Student: How does a binder grip a surface where greasy side chains sit among acidic ones? The target is bacterial acyl carrier protein: MTTTLEGLRAILVKDYQLDPDAVTLDAPLEGLGIDSLGVAELMFTVEDQFRIRLSPDAVPLTTVGDVVRHIDELTAMQHGGDAQIGVVMMESSCVR

The starting design is an 89-residue minibinder: PPRRRRRRARRLGISERELEEFRRAFRFRLRRRVRRRVREAGRRGLSERERRRLVRELIEHFGELAKRYNPEYADDIEEIVEEFLEALQ

Folding the sequences together gives this model.
């Protein structure tokens, strides 16, 4: 069973060639050297890997920890009693 | 259209080359990510109609994420998304 952080770290290492030790909860996504298109692509990849739908209008995702927290929230809301490393997506009800 | 692109680059305070580089990178990433997802979904067998619906949804969704993280390029992103959707027909 892989944690959400471990799954996200694997994406960042594989797709962005990042040092796994640099992927900490406090790390800003831009601080990891990921350009703005790279962030959008990362979020698209996260949805596919974790099988969730991130809302573009949802809470700003600035750090690795923000992303992990959001993935866990969506997994819990959509997955109910079937949560695991994989991902299930629910529609976001929050709009700003 | 080079004239629209020049006007937009001026509004953004960047060179036309920088704008074109963004547009090229966006097209590349969009195509790559949509193709990857369609290939993975297609392992279970998709009708042509199902595949086109999936591709349309993916193009639109990637465009929305791209605009969120690149709001200054929203007009260019929308333009390219429309081009991809028209080609899908």
């Amino acid at each position: 069973m892989t944690t959400t952080l471990e799954g996200l770290r694997a994406i960042l290492v594989k797709d962005y060639q990042l040092d796994p030790d640099a992927v900490t909860l406090d790390a800003p996504l831009e601080g990891l050297g990921i350009d703005s298109l790279g962030v959008a692509e990362l979020m698209f990849t996260v949805e596919d890997q974790f099988r969730i739908r991130l809302s573009p209008d949802a809470v700003p995702l600035t750090t690795v920890g923000d992303v992990v927290r959001h993935i866990d929230e969506l997994t819990a809301m959509q997955h109910g009693g079937d949560a695991q490393i994989g991902v299930v997506m629910m529609e976001s009800s929050c709009v700003r | 259209p080079p004239r629209r692109r020049r006007r937009r680059a001026r509004r953004l305070g960047i060179s036309e080359r920088e704008l074109e580089e963004f547009r090229r990178a966006f097209r590349f990433r969009l195509r790559r990510r949509v193709r990857r997802r369609v290939r993975e979904a297609g392992r279970r067998g998709l009708s042509e109609r199902e595949r086109r619906r999936l591709v349309r949804e993916l193009i639109e969704h990637f465009g929305e994420l791209a605009k969120r993280y690149n709001p200054e390029y929203a007009d260019d992103i929308e333009e390219i998304v429309e081009e991809f959707l028209e080609a899908l027909q």

Tutor: Burying nonpolar groups is favorable, but burying a charge without a partner is costly, and this largely helical site presents both. Every structure and outcome here is computed, not measured.

Student: Binder A66, in helix 3, grazes target A40. Is predicted binding weaker or stronger with A66->M?

Tutor: Weaker. Methionine reaches target L37, A40 and E41, but binder R33 loses its salt bridge to target D15. The extra bulk may disturb the fit.

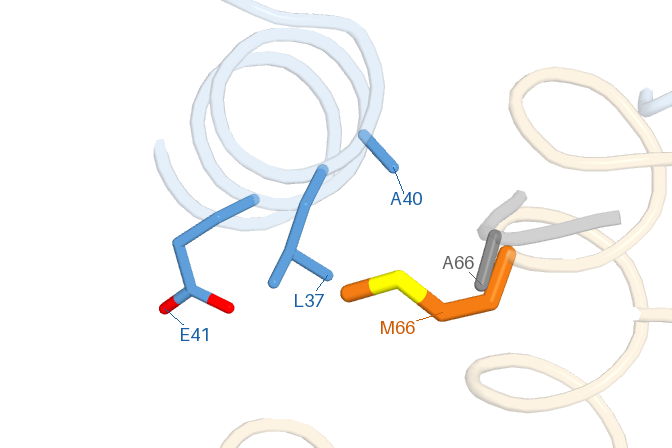
A66->M beside target L37, A40 and E41, with the old side chain gray, the new one orange and target residues blue. Each close-up shows one of several predicted models, with close polar atoms joined by dashes; the text goes by what most predictions agree on, which may be fewer bonds.

Student: In helix 3, binder R68 touches target P56 and hydrogen-bonds to its backbone, while Y69 lies against target V39, A40 and M43. With R68->M and Y69->F, is the binder predicted to hold on as well?

Tutor: Yes, and even better, so this becomes the baseline. M68 spreads over target L54, S55, P56 and A58, and F69 adds target L61. Nonpolar side chains probably suit this patch, though neither substitution can be credited alone.

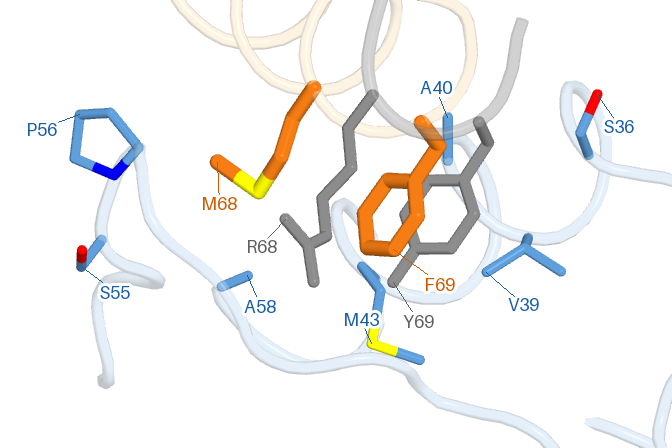
R68->M and Y69->F with target V39, A40, M43, S55, P56 and A58.

Student: Binder F69 now contacts target V39, A40, M43 and L61. Is F69->D likely to reinforce the interaction?

Tutor: No, it is likely undermined severely, and the mutant has no reliable predicted placement. Aspartate would presumably bury a charge among hydrophobic groups.

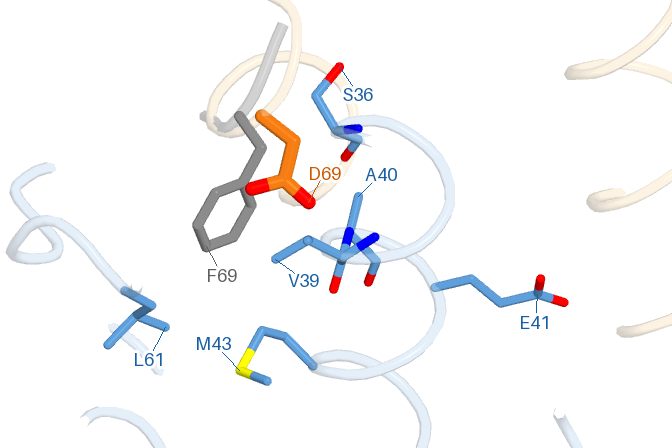
F69->D laid onto the baseline's pose, near target V39, A40, M43 and L61.

Student: Binder F28, in helix 2, has no consistent target contact, and L58, in helix 3, rests on target F44. What do F28->I and L58->V do to predicted affinity?

Tutor: They raise it, and both join the baseline. I28 makes no lasting contact either and V58 still meets target F44, so the contacts leave the gain unexplained.

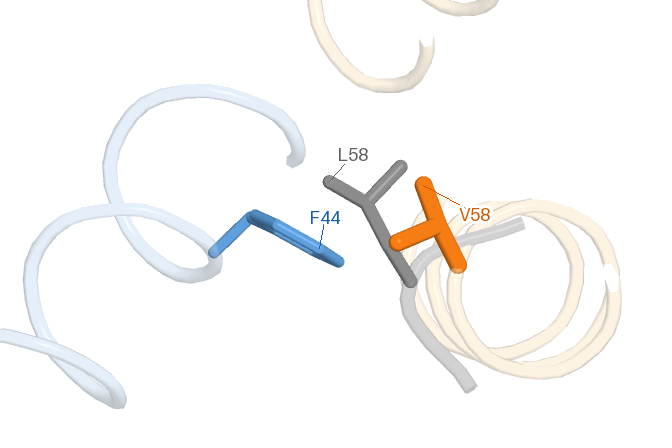
L58->V beside target F44.

Student: In helix 2, binder F22 and R29 touch target L37, and R29 also forms salt bridges with target D35 and E41. Is modelled binding weaker or stronger with F22->K and R29->H?

Tutor: Weaker. K22 keeps target L37 and hydrogen-bonds to S36, but H29, shorter and mostly neutral, has a hydrogen bond to E41 in place of its bridges. Binder R32 and R36 also lose bridges, to target E41 and D15. Poorer charge pairing may be responsible.

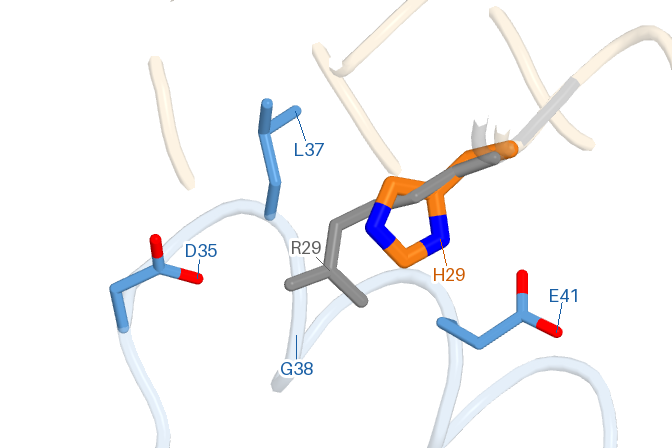
R29->H with target D35, L37, G38 and E41.

Student: Binder R32, like R29, pairs with target E41. Is a mutant with R29->Y and R32->Q expected to hold on as well as the baseline?

Tutor: No, less well. Y29 lies against target L37 and E41 without a salt bridge, and Q32 has no stable contact. Removing positive charge beside these acids probably hurts.

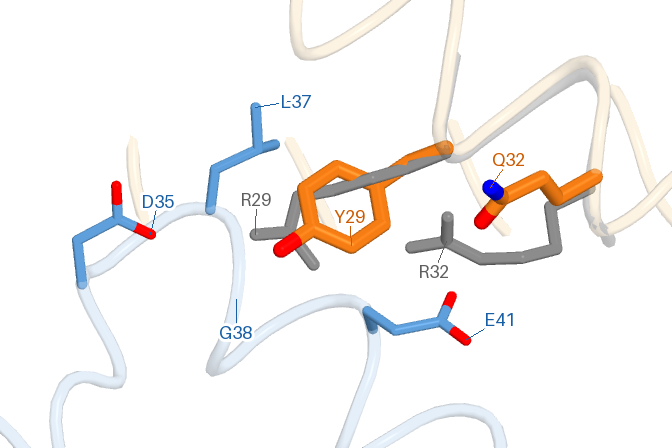
R29->Y and R32->Q near target D35, L37, G38 and E41.

Student: Binder M68 covers target L54, S55 and P56, and loop residue N70 hydrogen-bonds to target S36, backbone included. Are M68->H and N70->I likely to reinforce binding?

Tutor: No, they likely undermine it. H68 retains only target P56, while I70 touches S36 and L37 but has no side-chain group for hydrogen bonding. Either loss could matter.

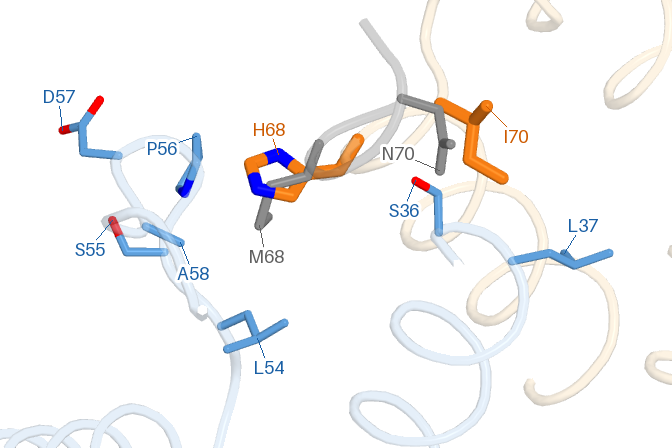
M68->H and N70->I with target S36, L37, L54, S55 and P56.

Student: Binder R29 bridges to target D35 and E41 and leans on L37. What does R29->F alone do to computed affinity?

Tutor: It lowers it. The ring still packs against target L37 and E41, but the bridges vanish, as does the one from binder R36 to target D15. This suggests that packing cannot replace the charge at 29.

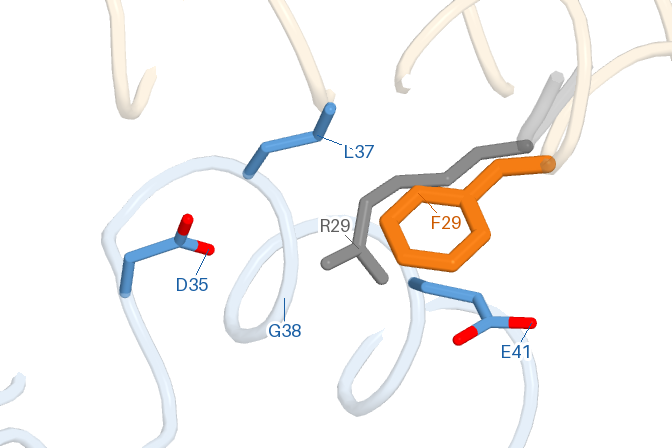
R29->F near target D35, L37, G38 and E41.

Student: Binder R32 and R33, in helix 2, both pair with target E41, and R33 also touches F44. Is predicted binding weaker or stronger with R32->W and R33->H?

Tutor: Weaker. W32 only brushes target E41, while H33 hydrogen-bonds to it and keeps F44. Losing both bridges together may be the cost, or the rings may fit poorly.

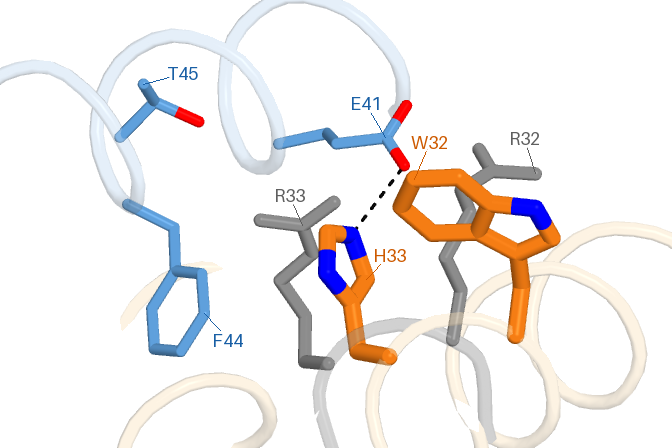
R32->W and R33->H beside target E41, F44 and T45.

Student: Binder F62, in helix 3, sits against target A40, E41 and F44. Is the F62->Y mutant predicted to hold on as well?

Tutor: No, less well. Y62 keeps target E41 and F44 but loses A40, and binder R36 again parts from target D15. The added hydroxyl may be hard to accommodate there.

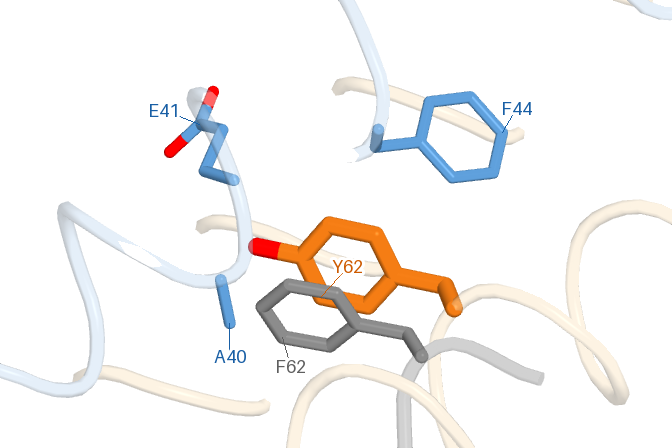
F62->Y with target A40, E41 and F44.

Student: Binder H61, in helix 3, touches target F44, E47 and R53, with a hydrogen bond to E47. Is H61->R likely to reinforce the interaction?

Tutor: Yes, likely reinforced, and R61 enters the baseline. It forms a salt bridge with target E47 and a hydrogen bond to the L54 backbone, still touching F44 and R53. Those gains apparently outweigh the nearby positive charge of target R53.

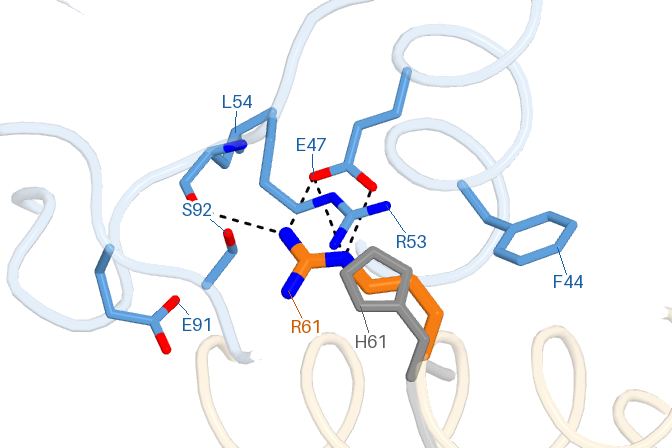
H61->R with target F44, E47, R53 and L54.

Student: Binder E64, in helix 3, has no regular target contact, while F69 now meets target V39, A40, M43, L54 and L61. What do E64->Y and F69->L do to predicted affinity?

Tutor: They lower it. Y64 just skims target P56, L69 keeps only V39 and A40, and binder M68 slips off target L54 and S55. Leucine may underfill the patch, though the tyrosine could share the blame.

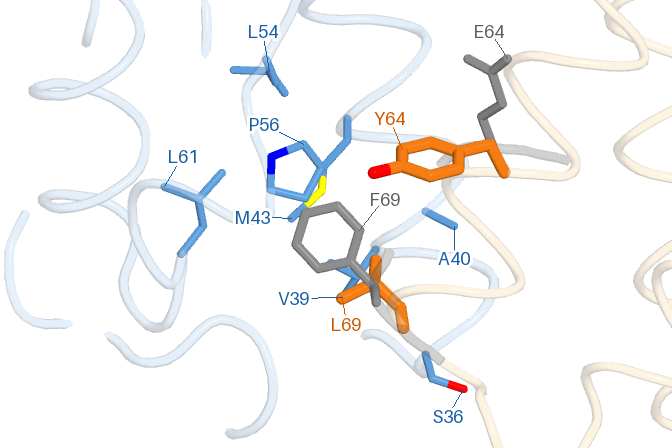
E64->Y and F69->L near target V39, A40, M43, L54, P56 and L61.

Student: Binder R33 bridges to target E41 and lies against F44. Is computed binding weaker or stronger with R33->S?

Tutor: Neither, so the baseline stays. Serine still touches target F44 but gives up the bridge. Perhaps binder R29 and R32 already satisfy target E41.

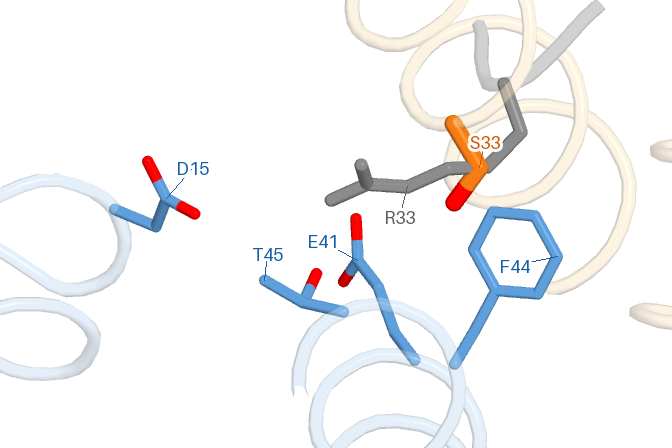
R33->S with target D15, E41, F44 and T45.

Student: Binder R32 pairs with target E41, and V58 touches target F44. With R32->K and V58->M, is the binder expected to hold on as well?

Tutor: Yes, about as well, and neither is kept. K32 has no persistent contact, M58 stays on target F44, and binder R33 gains a hydrogen bond to target T45. The bridge from 32 seems dispensable, at least when its charge remains.

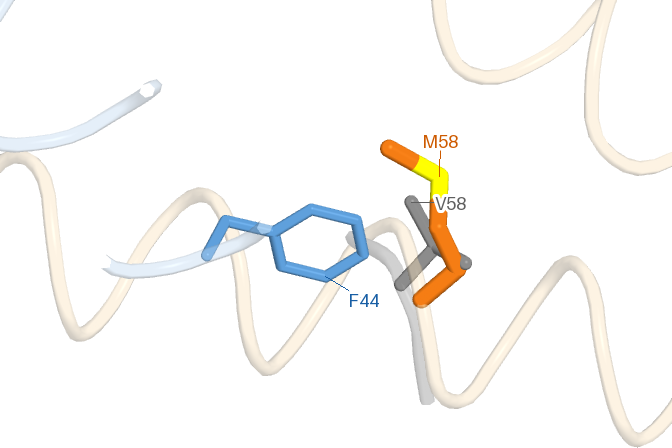
V58->M beside target F44.

Student: Binder R29 touches target L37 and pairs with E41, while R61 pairs with target E47 and bonds to the L54 backbone. Are R29->L and R61->A likely to reinforce binding?

Tutor: No, they likely undermine it greatly. L29 only packs against target L37 and E41, and A61 retains just F44. Stripping charge pairs from both helices probably explains the drop, though their shares are unknown.

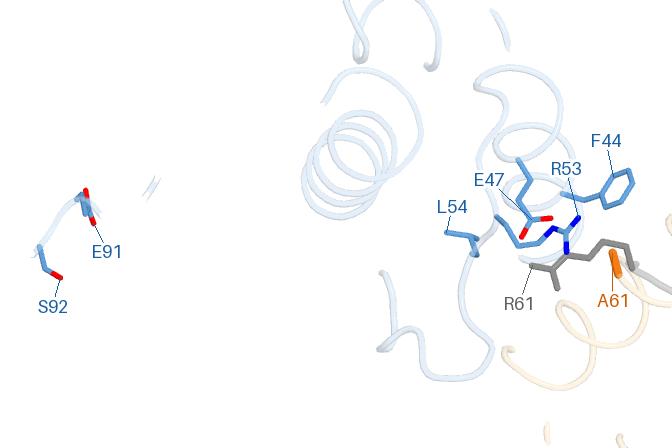
R61->A near target F44, E47, R53 and L54.

Student: Binder F62 contacts target E41 and F44, and N70 hydrogen-bonds to target S36. What do F62->M and N70->Q do to modelled affinity?

Tutor: Nothing meaningful, so the baseline stands. M62 touches the same residues, and Q70 still hydrogen-bonds to target S36, though no longer to its backbone. Each probably preserves enough of the original chemistry.

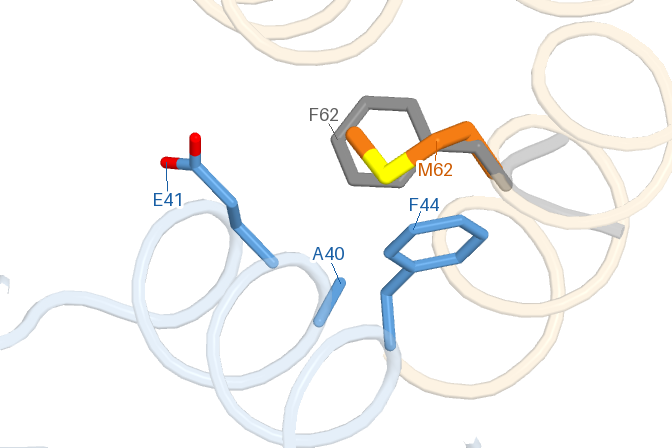
F62->M with target A40, E41 and F44.

Student: Which design comes out best?

Tutor: The one carrying F28->I, L58->V, H61->R, R68->M and Y69->F, predicted to bind far better than the start, with a confidently modelled interface: PPRRRRRRARRLGISERELEEFRRAFRIRLRRRVRRRVREAGRRGLSERERRRLVREVIERFGELAKMFNPEYADDIEEIVEEFLEALQ

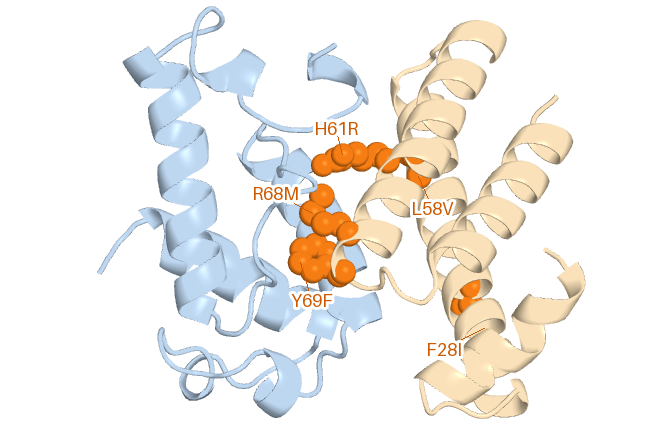
The whole final complex, with the target pale blue, the binder pale orange and side chains that differ from the start as orange spheres.

Student: So what does this target want from a binder?

Tutor: The predictions favor a nonpolar face with well-placed arginines around it. Binder F69 covers the target patch of V39, A40, M43, L54 and L61, with M68 along the target's L54 to P56 loop. Nonpolar residues at binder 58, 62 and 65 meet target F44, and binder F22 and F26 meet target L37.

Arginine is favored at binder 29, facing target E41, and at 61, facing target E47, while an amide at 70 suits target S36. Binder 33 tolerates serine, and 32 appears to accept lysine.

The predictions argue against aspartate at binder 69 above all, and against tyrosine at 62, methionine's bulk at 66, and trading the arginines at 29 and 61 for uncharged side chains.